The target is a DUF4327 family protein from Leptolyngbyaceae: MNQQVIHPMVKLQRQVRSLLDSKLLKPTDSLWKIALLYGDDWSFWKQELLAYDFTMQDPVSELLAVESWEDDGEE

The starting nanobody, numbered sequentially rather than by an antibody scheme: QVQLVESGGGVVQTGDSLMLSCTVSGHIFGSYDAGWFRQTPRKQREFVAAIWDDSGRTIYGNSVKGRFTVSRDNAKNMVYLRMNSLKPEDTAVYFCAVVAAVLDDDSGSEPQLYWGQGTQVTVSS

All structures and binding outcomes here are computed predictions, and none has been measured.

Q: Imagine the starting design with W52L, R57K and E110K. How does its affinity compare?

A: Predicted affinity is far lower. In the starting design, Trp52 in CDR2 rests against the target's Leu24, Leu25 and Lys33, while Arg57 and CDR3's Glu110 form salt bridges with target Asp29 and Lys46, respectively. The mutant cannot be placed reliably. Losing the aromatic ring and putting a positive charge near Lys46 are both plausible causes, and the start remains the working design.

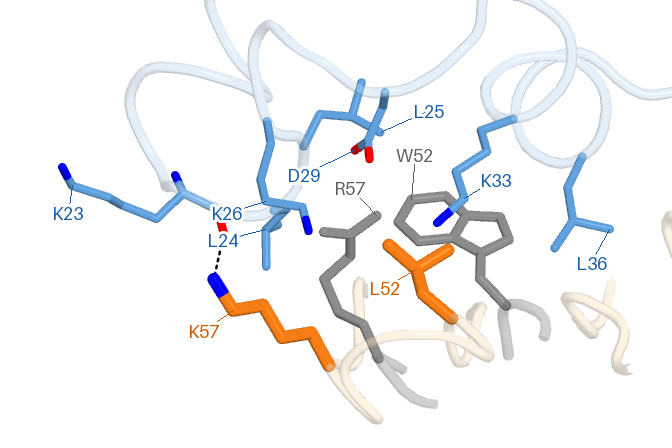
W52L and R57K beside target Lys23, Leu24, Leu25, Lys26, Asp29, Lys33 and Leu36, with old side chains gray, new ones orange and target residues blue. Here and below, any dashes link polar atoms that lie close in one sampled model; the discussion ignores those that don't recur across predictions.

Q: Where does a mutant with G35A and D54N stand relative to the working design?

A: It is predicted to fall behind. In CDR1, Ala35 presses on target Leu36, which glycine only grazes, but binder Ala50 loses its own contact with that leucine. In CDR2, neutral Asn54 gives up the aspartate's salt bridge to target Lys33. Either mutation could be responsible.

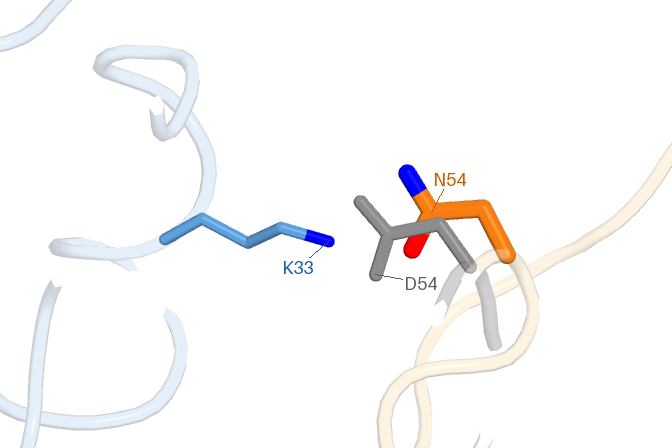
D54N beside target Lys33.

Q: Would G35E hurt the binder's grip?

A: Yes, modelled binding is much weaker, with no dependable bound structure. Binder Gly35 lies next to the target's hydrophobic Leu36, a spot that probably has neither room for glutamate nor a partner for its charge.

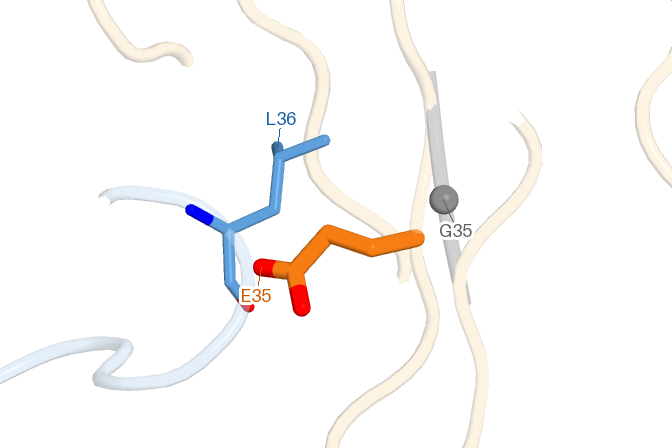
G35E beside target Leu36.

Q: Do G35N and R57H weaken or strengthen binding?

A: They greatly weaken predicted binding, and the mutant's position on the target is uncertain. Asparagine may crowd target Leu36 even without a charge, while the shorter, mostly neutral histidine is unlikely to keep arginine's salt bridge to target Asp29.

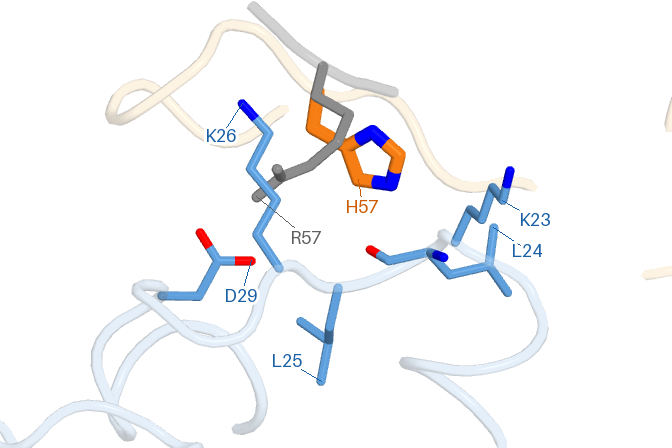
R57H, with the mutant laid onto the working design's pose, near target Lys23, Leu24, Leu25, Lys26 and Asp29.

Q: Suppose the binder differs only by D33T and W52K. How does its affinity compare?

A: Its computed affinity is far lower, and no trustworthy complex emerges. Binder Asp33 in CDR1 pairs with target Lys33, and Trp52 covers that lysine and the nearby leucines. Removing an acid while adding a positive charge there may repel the target.

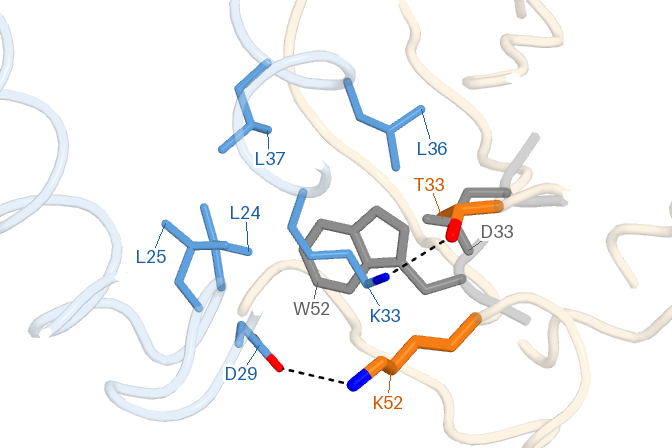
W52K and D33T near target Leu24, Leu25, Asp29, Lys33, Leu36 and Leu37.

Q: Where do W52F, P111Y and Q112E put the binder relative to the working design?

A: They put it ahead in predicted binding, and all three are carried forward. In CDR3, Tyr111 keeps proline's contact with target Trp32, reaches Met56, and makes a hydrogen bond to Gln57 and a backbone hydrogen bond with Trp42. Where Gln112 only brushes target Trp32, Glu112 forms a salt bridge with Lys46.

The smaller Phe52 lets go of target Leu24 but holds Leu25 and Lys33. Binder Asp33, Val99 and Leu113 also gain contacts with target Trp32, Ala35 and Leu36, respectively. The richer CDR3 interface is a likely explanation, though no mutation is tested alone.

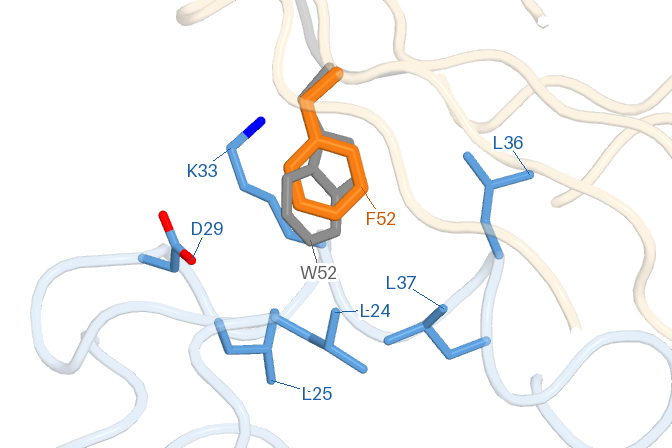
W52F among target Leu24, Leu25, Asp29, Lys33, Leu36 and Leu37.

Q: Would F29S loosen the binder's hold?

A: No, it is predicted to improve it, and Ser29 joins the working design. Neither side chain at this CDR1 position touches the target steadily. Elsewhere, binder Ala101 meets target Trp32, Tyr111 leans on target Lys46, and Glu110 gains a backbone hydrogen bond with that lysine, while Phe52 leaves target Leu25. The effect seems indirect, perhaps through loop shape.

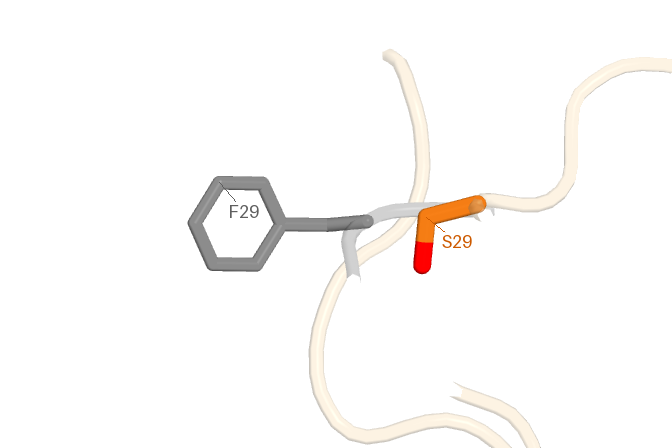
F29S, with no target residue close enough to draw.

Q: Is binding strengthened or weakened by R57N and Y111R?

A: It is predicted to weaken. Asn57 merely skims target Lys23 and Leu24, giving up arginine's packing on Lys26 and bridge to Asp29. Arg111 still touches target Trp32 but lacks tyrosine's hydrogen bonds and its contacts with Lys46 and Met56. Losses in either loop could account for the drop.

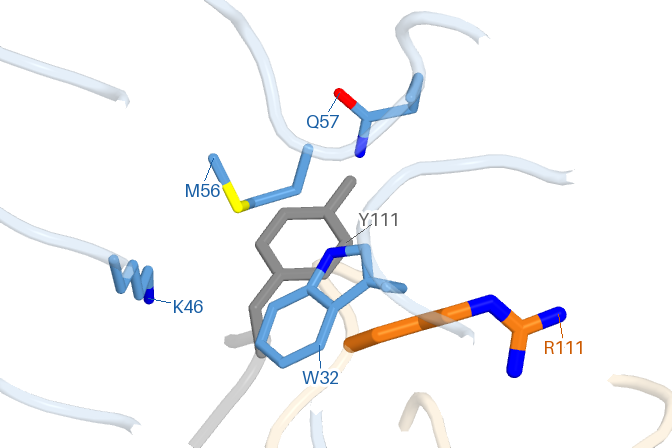
Y111R near target Trp32, Lys46, Met56 and Gln57.

Q: Picture the working design with D33E, R57Y and Y111T. What happens to affinity?

A: Expected affinity falls sharply. With no reliable structure for the mutant, the old contacts are the only guide: tyrosine cannot replace the salt bridge to target Asp29, and threonine is probably too short to span target Trp32, Met56 and Gln57.

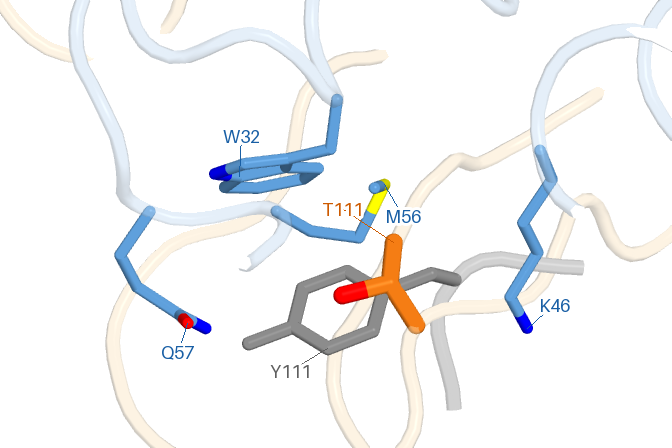
Y111T near target Trp32, Lys46, Met56 and Gln57.

Q: Where does the mutant with F52W, Y111P and E112Q stand?

A: It trails the working design in predicted binding. These mutations restore the starting residues while keeping Ser29. Trp52 touches more of the target than phenylalanine does, adding Leu25 and Leu37, but Pro111 retains only target Trp32 and Gln112 loses the bridge to Lys46. This supports the inference that the CDR3 pair underlies the earlier gain.

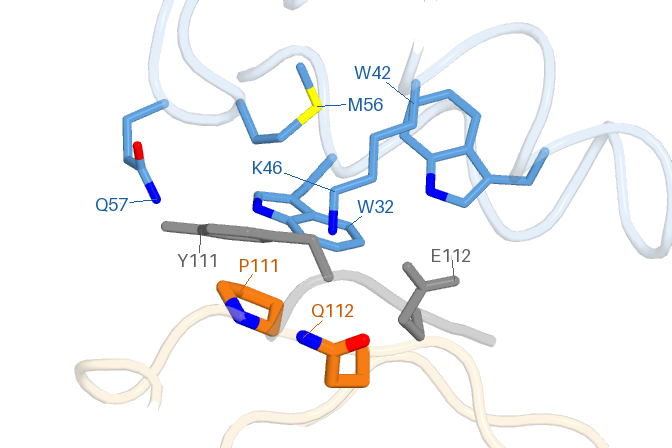
Y111P and E112Q near target Trp32, Trp42, Lys46, Met56 and Gln57.

Q: Would I59V cost the binder any grip?

A: Yes, computed binding weakens. Ile59 in CDR2 touches both Leu24 and Leu37 of the target, whereas valine, one carbon smaller, reaches only Leu24. Binder Tyr111 also slips off target Lys46. This hydrophobic patch appears to need the longer side chain.

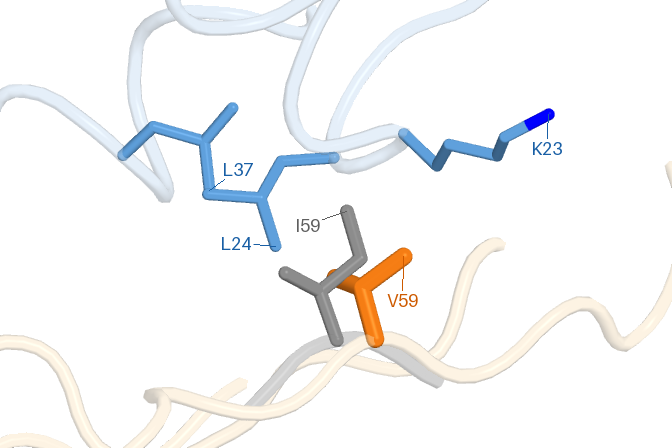
I59V beside target Lys23, Leu24 and Leu37.

Q: Do D33S, Y111P and E112D weaken or strengthen binding?

A: They weaken it greatly in the prediction. Ser33 loses the bridge to target Lys33 and the packing against Trp32. Pro111 touches target Trp32 and Met56 and makes a backbone hydrogen bond with Lys46, but tyrosine's bonds to Trp42 and Gln57 are gone. Asp112 preserves the bridge to Lys46, so suspicion falls more on the other mutations, and on lost packing against target Ala35 and Leu36.

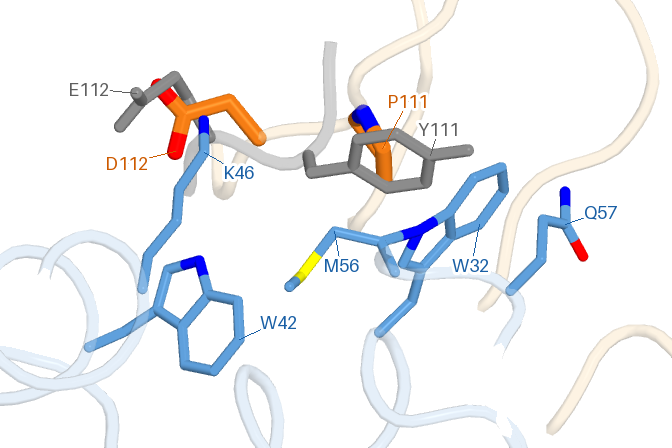
Y111P and E112D near target Trp32, Trp42, Lys46, Met56 and Gln57.

Q: Imagine a version carrying D54E, R57H and A101D. How does its affinity compare?

A: Modelled affinity is much lower. Glu54 keeps the negative charge yet loses the bridge to target Lys33, suggesting that geometry matters as well. His57 gives up the bridge to target Asp29, and Asp101 in CDR3 loses alanine's contact with target Trp32. Their separate costs are unknown.

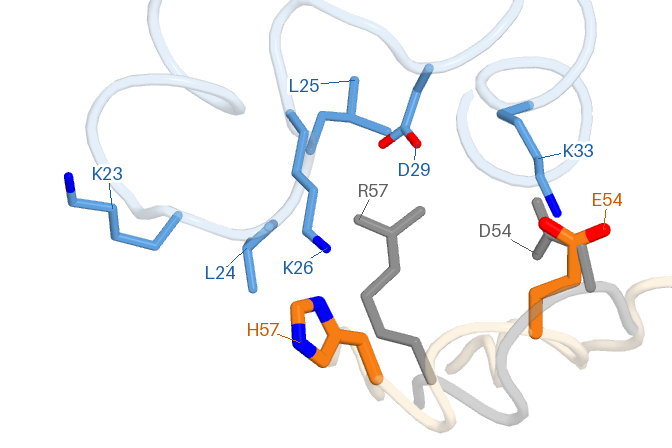
R57H and D54E near target Lys23, Leu24, Leu25, Lys26, Asp29 and Lys33.

Q: Where do Y32W and D33G leave the binder relative to the working design?

A: It moves ahead in predicted binding, and this mutant becomes the working design. The binder's new Trp32 just grazes the target's Trp32, where tyrosine has no steady contact. Gly33 surrenders the bridge to target Lys33 and only brushes Trp32 and Leu36.

Binder Ser31 now settles against target Trp32, but Ala101, Tyr111 and Leu113 lose their respective contacts with target Trp32, Lys46 and Leu36, and Arg57 nears the like-charged Lys33. The contacts do not explain the gain, although glycine may let CDR1 sit differently. The Asp33 bridge is evidently dispensable in this setting.

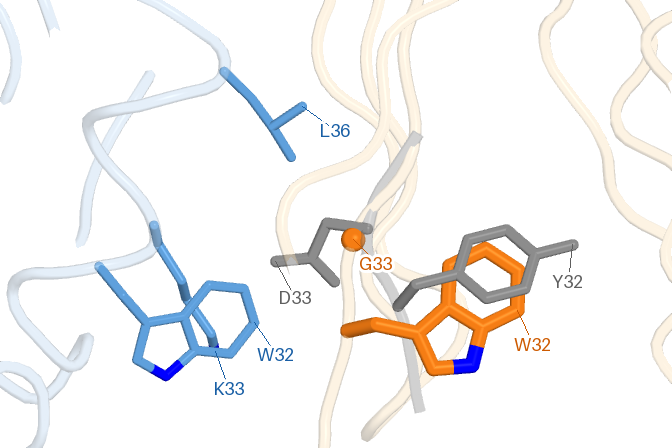
D33G and Y32W beside the target's Trp32, Lys33 and Leu36.

Q: Would F52Q, D54Q and L113I hurt the binder's grip?

A: Yes, they are predicted to weaken it severely. Phe52 lies against target Lys33 and Leu36, whereas polar Gln52 makes only glancing contacts. Gln54 drops the bridge to Lys33, which may matter more with binder Asp33 gone. In CDR3, Ile113 keeps target Trp42 but misses Ala35 and Gly39, perhaps because it branches closer to the backbone than leucine.

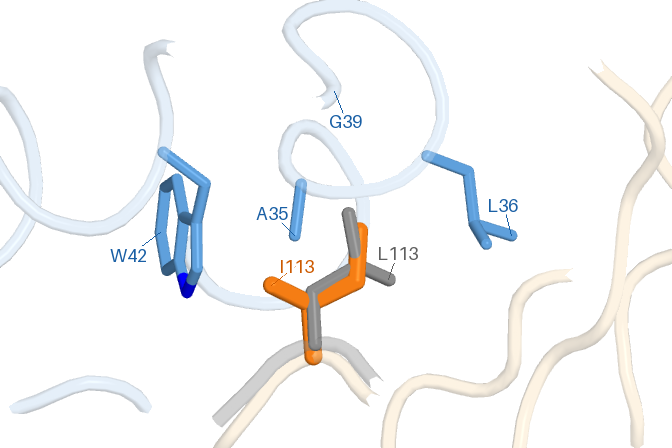
L113I near target Ala35, Leu36, Gly39 and Trp42.

Q: Does A101V weaken or strengthen binding?

A: Neither, as predicted binding is about the same. Binder Ala101 has no lasting target contact at this stage, and valine makes none either. The working design keeps alanine.

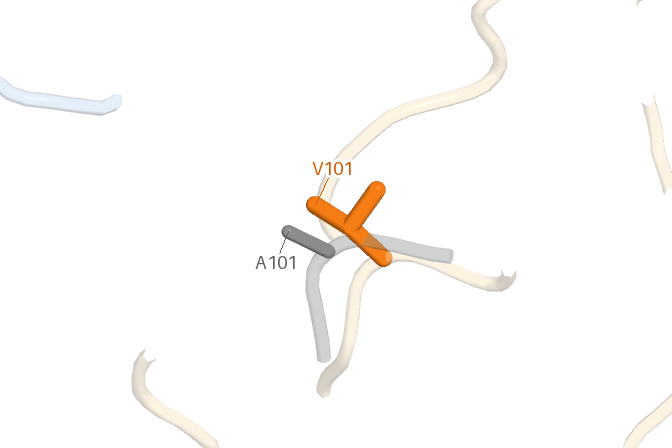
A101V, with no target residue near enough to show.

Q: Consider a mutant with R57D, I59M and E112D. How does its affinity compare?

A: Its predicted affinity is lower. Arg57 pairs with target Asp29 while lying against the like-charged Lys26. Asp57 reverses this, pairing with Lys26 but sitting near Asp29, and loses the packing. Met59 still touches target Leu24 and Leu37, Asp112 still bridges to Lys46, and binder Phe52 gains target Trp32. The charge reversal is therefore the likeliest cause, though it is not isolated.

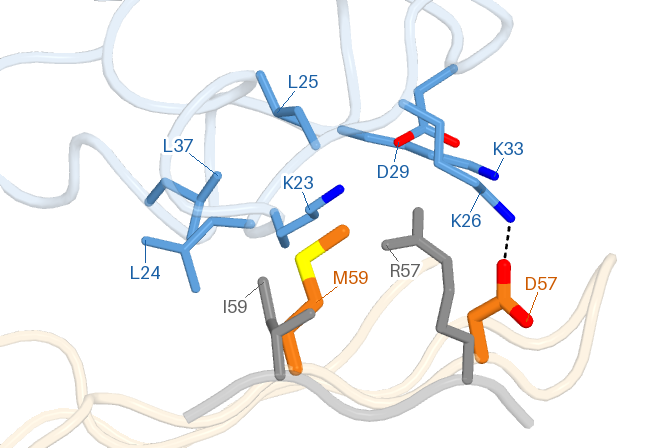
R57D and I59M near target Lys23, Leu24, Leu25, Lys26, Asp29, Lys33 and Leu37.

The best design overall carries F29S, Y32W, D33G, W52F, P111Y and Q112E, and is predicted to bind far better than the start, with a confidently modelled interface: QVQLVESGGGVVQTGDSLMLSCTVSGHISGSWGAGWFRQTPRKQREFVAAIFDDSGRTIYGNSVKGRFTVSRDNAKNMVYLRMNSLKPEDTAVYFCAVVAAVLDDDSGSEYELYWGQGTQVTVSS

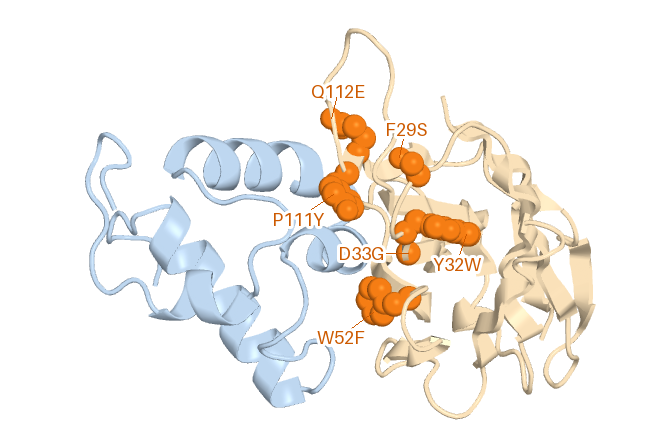
The final complex, with the target pale blue, the binder pale orange and side chains that differ from the start as orange spheres.

The predictions favor a binder that covers the target's hydrophobic helical surface at Trp32, Ala35, Leu36 and Leu37, along with nearby Leu24 and Gly39. Framework Phe37, Phe47 and Trp115 share that job with loop residues Ser31, Ala50, Ile59, Val99 and Leu113. Position 52 does best with an aromatic ring against target Lys33, and position 111 with a tyrosine that both packs and forms hydrogen bonds.

Around this surface, the favored binder charges complement the target's: Arg45 with Asp40, Asp54 with Lys33, Arg57 with Asp29 and Glu112 with Lys46. Arg45 is never varied, and the evidence for the other charges and for positions 52 and 111 comes from combined mutations. In CDR1, the predictions prefer Ser29, and Trp32 together with Gly33, despite little direct contact. They argue against enlarging binder Gly35, shortening Ile59, putting a nonaromatic residue at 52 or 111, or giving up the salt bridges of Asp54 and Arg57.